A nanobody against a DNA packaging protein

The surface that the nanobody covered on this DNA packaging protein was a helical face, mixing hydrophobic and polar side chains, together with a neighboring loop. All structures and binding effects described here were inferred by computation, and none was observed experimentally.

Target sequence: MTVTVEDMRVMLNLDDDEGEKLLLVYIASATSFVKKAISTEADDAFFDRDDVAPLFKTAVMARTGTLYTYRVDTGDSSTYPIDATTNSIVGQLRGVYAVYAEEEANG

Starting nanobody: QVQLQESGGGLVQPGGSLRLSCAASGSSISRYVAGWYRQAPGKQREPVAISFGGTPLFYAEPVKGRFTISRDNAQNKVYLQMNSLKPEDTAVYYCWLLNKRTGEDSWGQGTQVTVSS

Modelled complex:
């Protein structure tokens, strides 16, 4: 499941042609942020798991919405506040990743 | 309105390296998403590398691990370090800035990179 510009337009109640270039960049920024917040070691296979992908998509959408709302700020995207939804999901998926990574190491 | 000028292109042998530079004027690059696109003959322009702030957001799959985007806000420049170059990397490379507030983008004139023995 990949977050799309249309997903964000629906979520943010935007016009059909609004913000395409910005939303694409903010989706990419949020995706990178959420992945790194869960694990700097995880590969795409982890994020494509059926028990991970829907939560991951939700977190990316929540983060993207925050970035878009505060786009007038000039700072690095990593300095924007983490919303409660993103923070909760990151915490859950860190736990899922820890179990996944331990199982891979033990064999 | 920001103006962009690329440099650093040229002819290089396979396995070689080049560093592209993009000098910006008229506005601070800190207000922009920065990136590099490329266009090979007969193909559509495609994104190569994009950074937000100082953080790389995207590398095209064929260039991952070989290319590195960076920026220097003090010098108002964006860079693309290209290592382990392949003939498939032959293209015109364009500097691209996207205004974070307005969503308007700006393009350089392009610089030719040719990888051939």
């Amino acid at each position: 499941m990949t977050v799309t510009v249309e997903d964000m337009r629906v979520m943010l109640n935007l016009d059909d042609d609004e913000g395409e270039k910005l939303l694409l960049v903010y989706i990419a920024s949020a995706t990178s942020f959420v992945k790194k917040a869960i694990s700097t070691e995880a590969d795409d296979a982890f994020f494509d798991r059926d028990d991970v992908a829907p939560l991951f998509k939700t977190a990316v959408m929540a983060r993207t919405g925050t970035l878009y709302t505060y786009r007038v700020d000039t700072g690095d995207s990593s300095t924007y506040p983490i919303d409660a939804t993103t923070n909760s999901i990151v915490g859950q998926l860190r736990g899922v990743y820890a179990v996944y990574a331990e199982e891979e190491a033990n064999g | 309105q920001v103006q962009l000028q690329e440099s650093g292109g040229g002819l290089v042998q396979p396995g070689g390296s080049l560093r592209l530079s993009c000098a910006a004027s008229g506005s601070s690059i800190s207000r922009y998403v920065a990136g590099w696109y490329r266009q090979a003959p007969g193909k559509q322009r495609e994104p190569v590398a994009i950074s937000f702030g100082g953080t790389p957001l995207f590398y095209a799959e064929p260039v991952k691990g070989r290319f590195t985007i960076s920026r220097d806000n003090a010098q108002n420049k964006v860079y693309l370090q290209m290592n382990s170059l392949k003939p498939e990397d032959t293209a015109v490379y364009y500097c691209w800035l996207l205004n974070k507030r307005t969503g308007e983008d700006s393009w350089g004139q392009g610089t030719q990179v040719t990888v051939s023995s």

Residues are numbered sequentially along each chain, without an antibody numbering scheme. At the start, the binder's V33 (CDR1), F52 (CDR2) and L98 (CDR3) gathered around target V25, and its D105 formed a salt bridge with target K21. Each mutant was built from and compared with the reference, the best design up to that point.

The first mutant, S30T with G54V and K100L, was disfavored by the calculation. Binder S30 and G54 had only grazed the target loop, while K100 had made a backbone hydrogen bond to target Y26. The mutant could not be placed reliably, so the cause remained unclear.

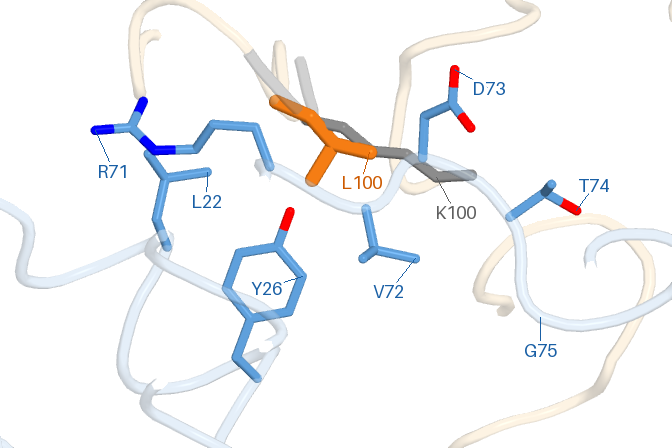
K100L near target Y26 and R71, with the old side chain in gray, the new one in orange and target residues in blue. In every panel, a dashed line is a polar contact in that particular model; only those that persist from model to model count as bonds in the text.

The calculation strongly favored I50W, F52L, P56L and R101H together. In CDR2, W50 reached target V25 and A28, where isoleucine had made no lasting contact. L52 retained target V25 and Y26, and L56 settled against target L67 and Y80, whereas proline had only brushed S32. H101 in CDR3 remained peripheral. The pose shifted, and binder K100 moved its backbone hydrogen bond to target R71. Added hydrophobic burial probably helped, although no single mutation could be credited. This mutant became the reference.

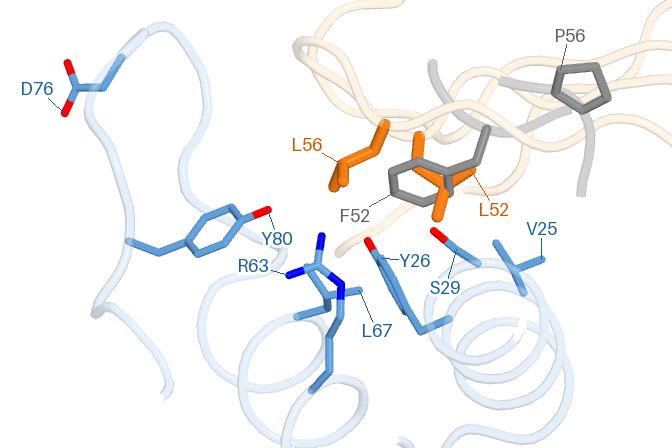
F52L and P56L with target V25, Y26, L67 and Y80.

S30T, R31F, L56R and D105E were disfavored as a set. The CDR1 mutations contributed little contact, and E105 preserved the salt bridge to target K21. R56 still lay against target L67 and Y80 and added a hydrogen bond to the tyrosine, but binder L52 lost target V25. That loss, or a charge beside a hydrophobic patch, may have outweighed the gains.

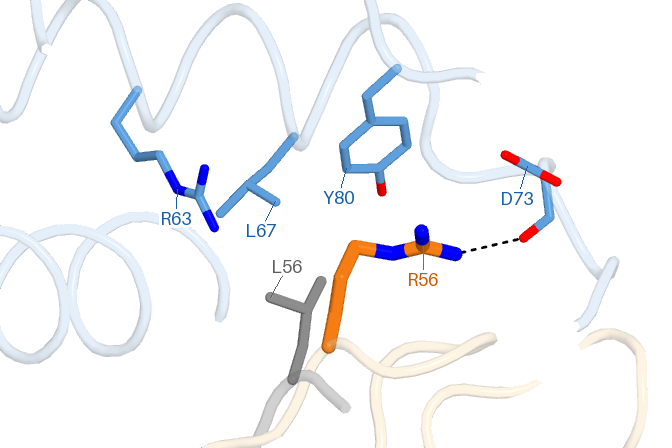
L56R with target R63, L67 and Y80.

L56I alone was strongly disfavored. Leucine had rested on target L67 and Y80, and its isomer left no trustworthy pose. Branching next to the backbone may have suited that particular contact poorly.

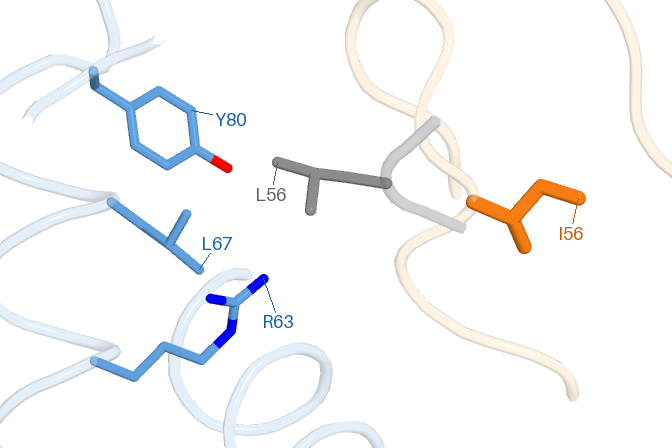
L56I laid onto the earlier design's pose, beside target L67 and Y80.

The combination of L52M, N99L and G103S was also heavily disfavored. M52 added target S29 to V25 and Y26. In CDR3, L99 stayed at the fringe of target L22, while S103 leaned on it more than glycine had. These contacts did not explain the decline.

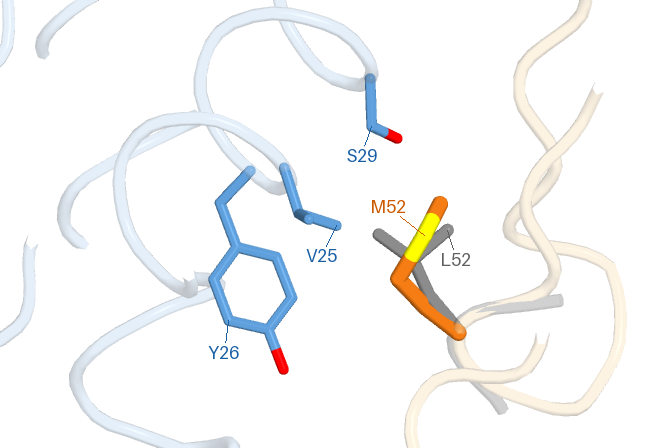
L52M with target V25, Y26 and S29.

W50I, L52I, L56T and K100E were disfavored by a wide margin. I52 held target V25 and Y26, but the smaller residues at binder positions 50 and 56 disengaged, and the pose moved. E100 exchanged the backbone bond to target R71 for a hydrogen bond to Y26 and contact with L22, apparently too little to offset the lost hydrophobic packing.

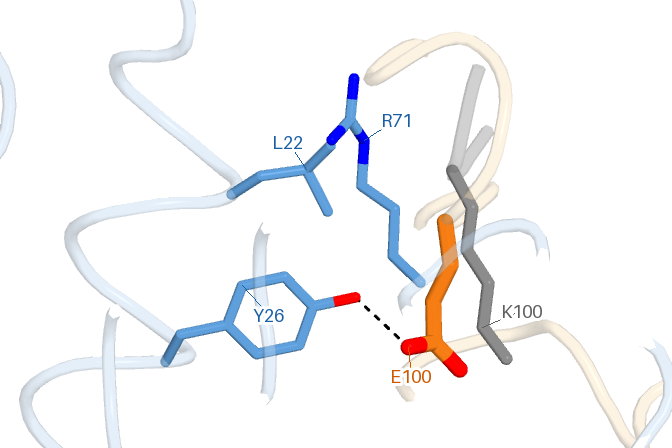
K100E with target L22, Y26 and R71.

With S30V, V33I, L56Y and F58I, the calculation showed no clear preference, and the reference stayed. V30 remained off the target, I33 added target Y26 to V25, and I58 added target S29 to A28. Y56 gave up target L67 for S78 but kept Y80, suggesting that an aromatic ring could be accommodated there.

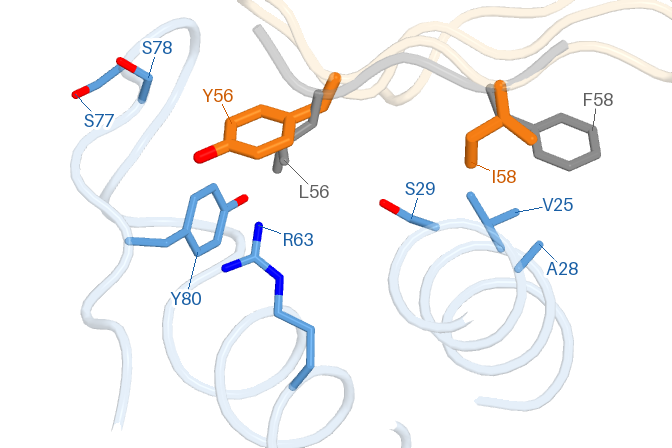
L56Y and F58I with target A28, S29, S78 and Y80.

L56V by itself was sharply disfavored. The shorter side chain held neither target L67 nor Y80, and as the nanobody shifted, its L52 left target V25 and Y26 for D73. Leucine's reach seemed to help set the whole pose.

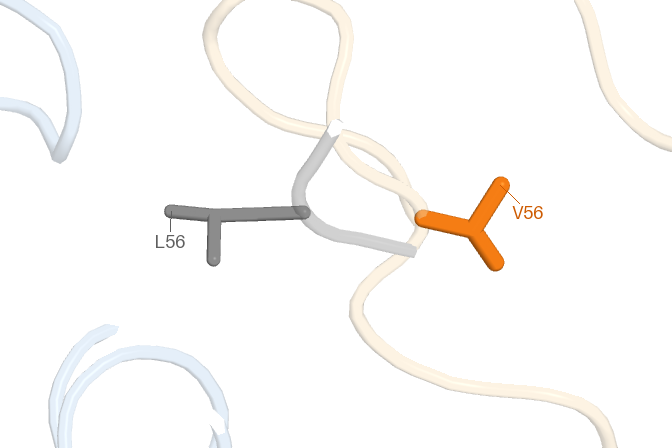
L56V, with the old binder laid onto the new pose and no target residue close enough to be drawn.

W50F was neither favored nor disfavored, and was not retained. Phenylalanine kept target V25 but lost A28, while binder L52 picked up target S29. A smaller aromatic ring appeared sufficient.

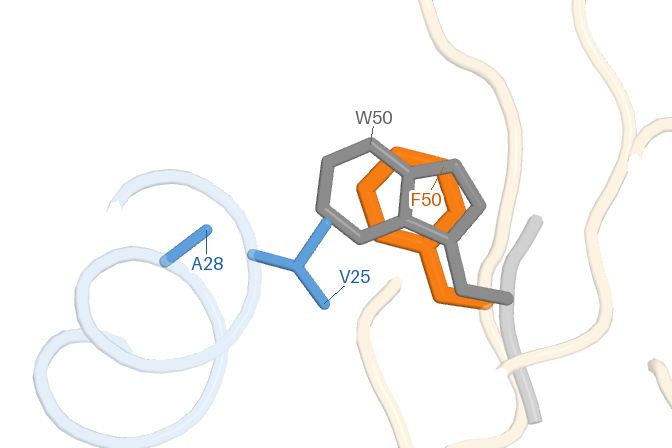
W50F with target V25 and A28.

L52F, L56I, L57P and G103Q likewise left the prediction about level and were not kept. F52 added target S29, P57 stayed marginal, and Q103 met target L22 and hydrogen-bonded to Y68. I56 moved from target L67 and Y80 to S32, F33 and K36. Isoleucine was therefore tolerable in this company, perhaps because it found another surface.

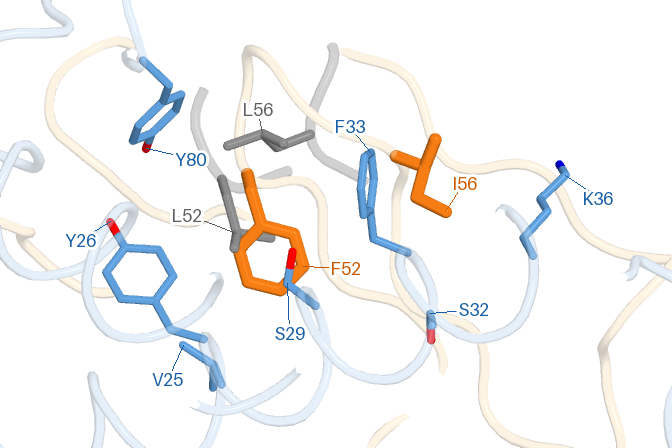
L56I and L52F with target V25, Y26, S29, S32, F33 and K36.

F58V was favored by the calculation. Phenylalanine had contacted target A28, and valine covered both A28 and S29, so a compact side chain may have sat better against these small helical residues. Elsewhere, the binder's framework R71 gained contact with target D76, and its L56 let go of target L67. This became the new reference.

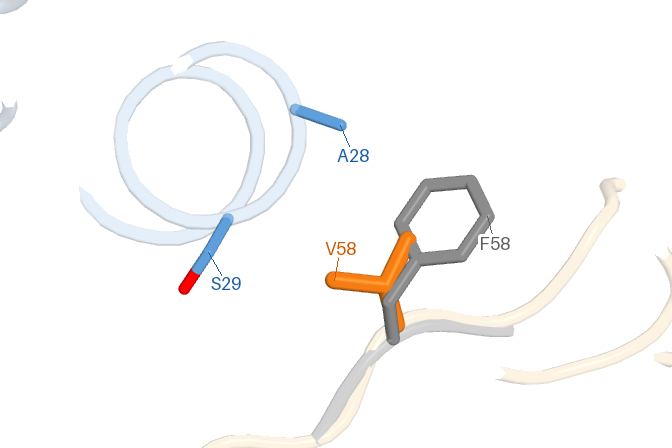
F58V with target A28 and S29.

Three CDR3 mutations, N99T, K100R and G103E, were jointly disfavored. T99 lost a faint contact with target L22. R100 kept the backbone bond to target R71 but dropped the bond to G75, and E103 reached target G19, K21 and L22. The pose shifted, plausibly at a cost, parting binder L56 from target Y80 and binder G54 from its backbone bond with target D76.

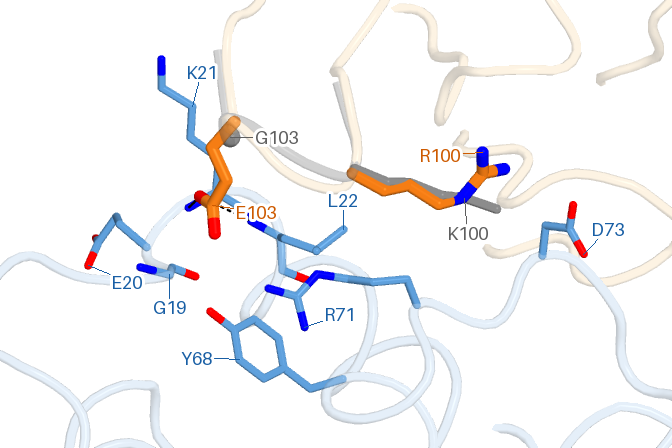
K100R and G103E with target G19, K21, L22, R71 and D73.

The calculation disfavored V33I with L52Y and G54L. I33 slid from target V25 to Y26, and Y52 added a hydrogen bond to the backbone of target V25. L54 touched target D76 but lacked glycine's backbone bond to it. The salt bridge from binder R71 to that aspartate also vanished, suggesting a poorer fit along the loop.

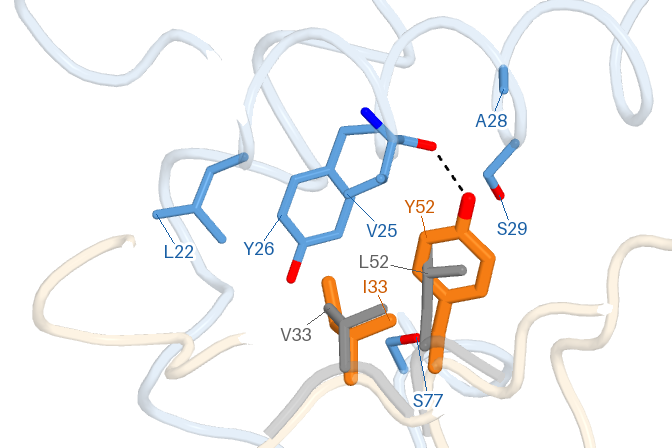
L52Y and V33I with target V25, Y26 and S29.

W50I, L52F, G54S and D105E together were strongly disfavored. They altered residues that had held target V25, Y26, D76 and K21, and no dependable pose emerged. Losing the ring at binder position 50 was one possible cause among several.

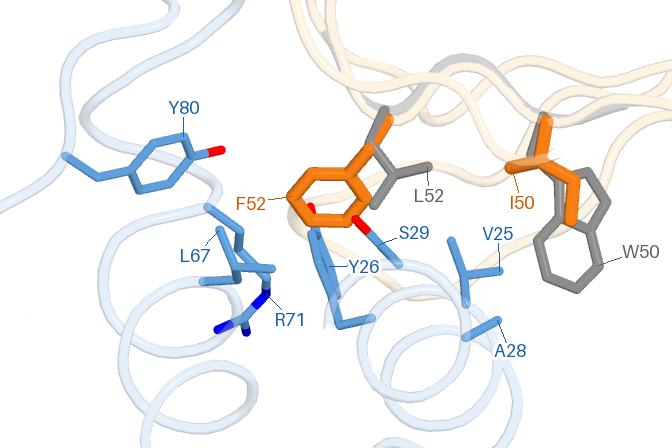
L52F and W50I laid onto the earlier design's pose, near target V25, Y26 and A28.

On its own, G53R in CDR2 was disfavored. Where glycine had skimmed the target loop, arginine hydrogen-bonded to the backbones of target Y70 and G75, and both bonded to and lay against Y80. However, binder R71 lost target D76, and binder K100 lost target G75. Arginine may have competed with the lysine and crowded positive charge near target R71.

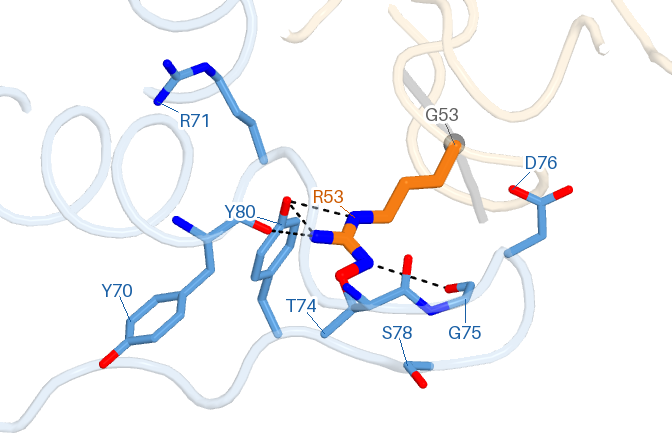
G53R with target Y70, R71, G75 and Y80.

G53R combined with T55D and K100E was favored. R53 again engaged target Y80 and the Y70 backbone, while D55 lost threonine's slight contact with target S78. E100 gave up the bond to target G75, kept the backbone bond to target R71 and added hydrogen bonds to target Y26 and Y80. Binder G54 switched its backbone pairing from target D76 to S78, and binder H101 met target V72. Since G53R alone had been disfavored, one or both acidic mutations made the difference, perhaps by balancing the nearby arginines. All three passed into the reference.

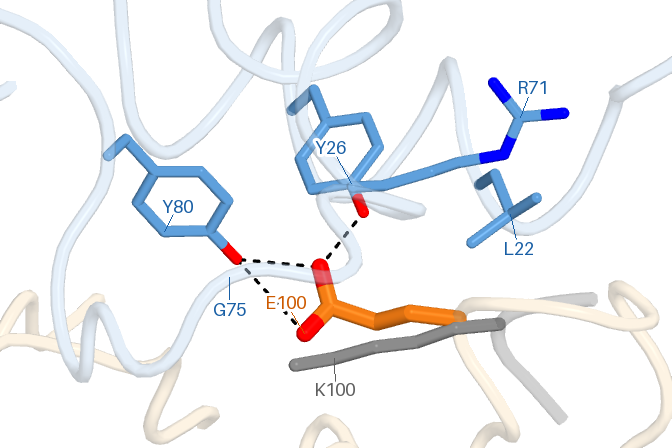
K100E with target Y26, R71 and Y80.

G54R, L98P, N99F and D105Y were heavily disfavored by the calculation. Binder G54 had paired with target S78, L98 had covered target K21 and L22, N99 had been marginal, and D105 had supplied the salt bridge. The mutant had no credible placement. Proline may have distorted CDR3, but its effect could not be separated from the others.

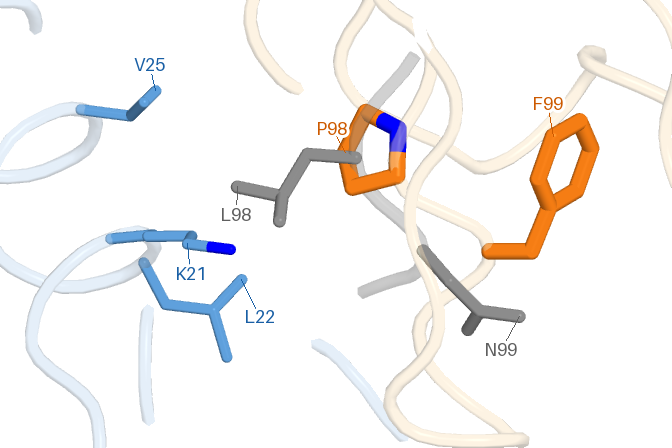
L98P and N99F laid onto the earlier design's pose, near target K21, L22 and V25.

R31N, G54I, L98I and D105N were also disfavored by a large margin. I98 preserved contact with target K21 and L22, but N31 lost the hydrogen bond to the target D73 backbone, and I54 lost the pairing with target S78. N105 reduced the salt bridge with target K21 to a hydrogen bond. These polar losses probably added up.

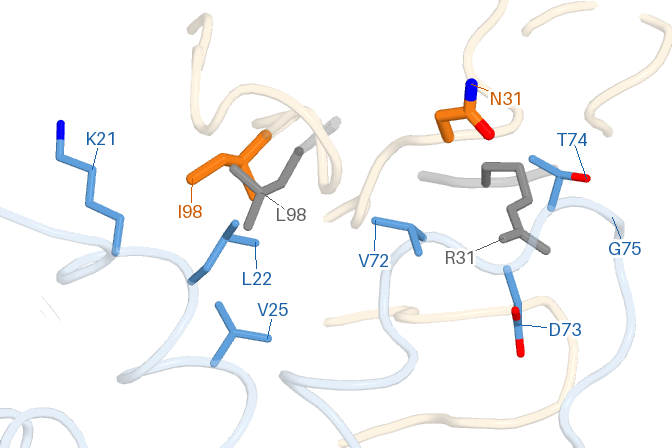
R31N and L98I with target K21, L22, D73 and T74.

The calculation strongly disfavored L52I, L56I and N99D. I52 lost target S29, I56 came away from target Y80, and D99 remained as peripheral as asparagine. Binder G54 also lost its bond with target S78, suggesting that CDR2 had loosened from the loop.

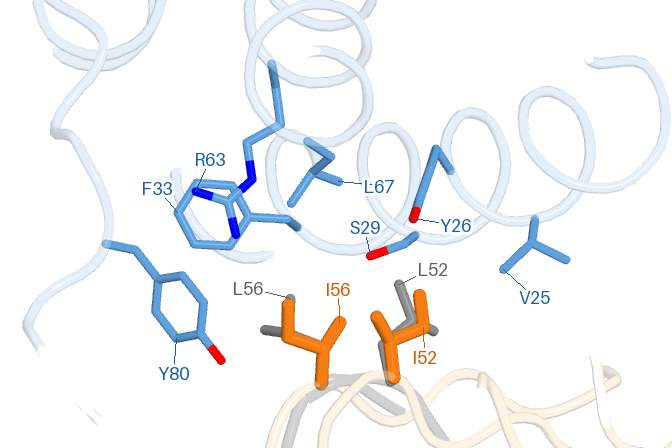
L52I and L56I with target V25, Y26, S29 and Y80.

The best design overall carried I50W, F52L, G53R, T55D, P56L, F58V, K100E and R101H. It was strongly favored over the starting nanobody and had a confidently predicted interface.

Final nanobody: QVQLQESGGGLVQPGGSLRLSCAASGSSISRYVAGWYRQAPGKQREPVAWSLRGDLLVYAEPVKGRFTISRDNAQNKVYLQMNSLKPEDTAVYYCWLLNEHTGEDSWGQGTQVTVSS

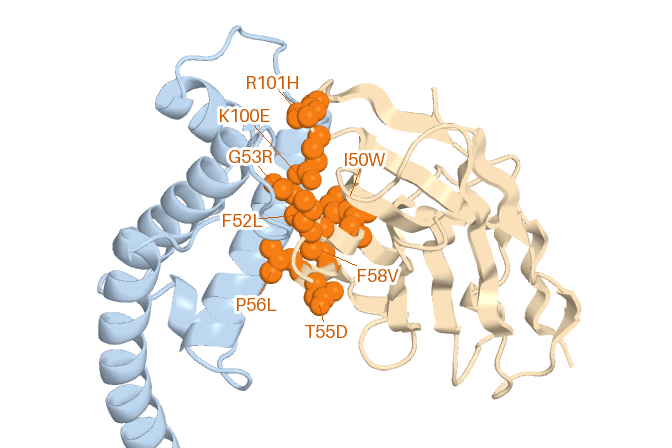
The final complex, with the target in pale blue, the binder in pale orange and side chains that differ from the start as orange spheres.

Against this target, the predictions favored hydrophobic cover over the helix around V25, Y26 and A28. The binder supplied it with V33, L52, W96, an aromatic ring at position 50 and a compact valine at 58. Its L98 covered target K21 and L22, with D105 providing the opposite charge to the lysine. Along the target loop, the predictions favored leucine at binder position 56 against Y80, and glutamate at 100 bonding to Y26 and Y80, in company with R53 and D55. Binder R31 and G54 added hydrogen bonds to the loop's backbone.

The clearest things to avoid were valine or isoleucine as lone replacements at binder position 56, and arginine at 53 without its acidic companions. Every mutant that put isoleucine back at 50 or replaced G54 or D105 was also disfavored, though always alongside other mutations. Extra contacts often failed to help when they came at the expense of existing ones, and the predictions favored designs that held the helix and the loop together.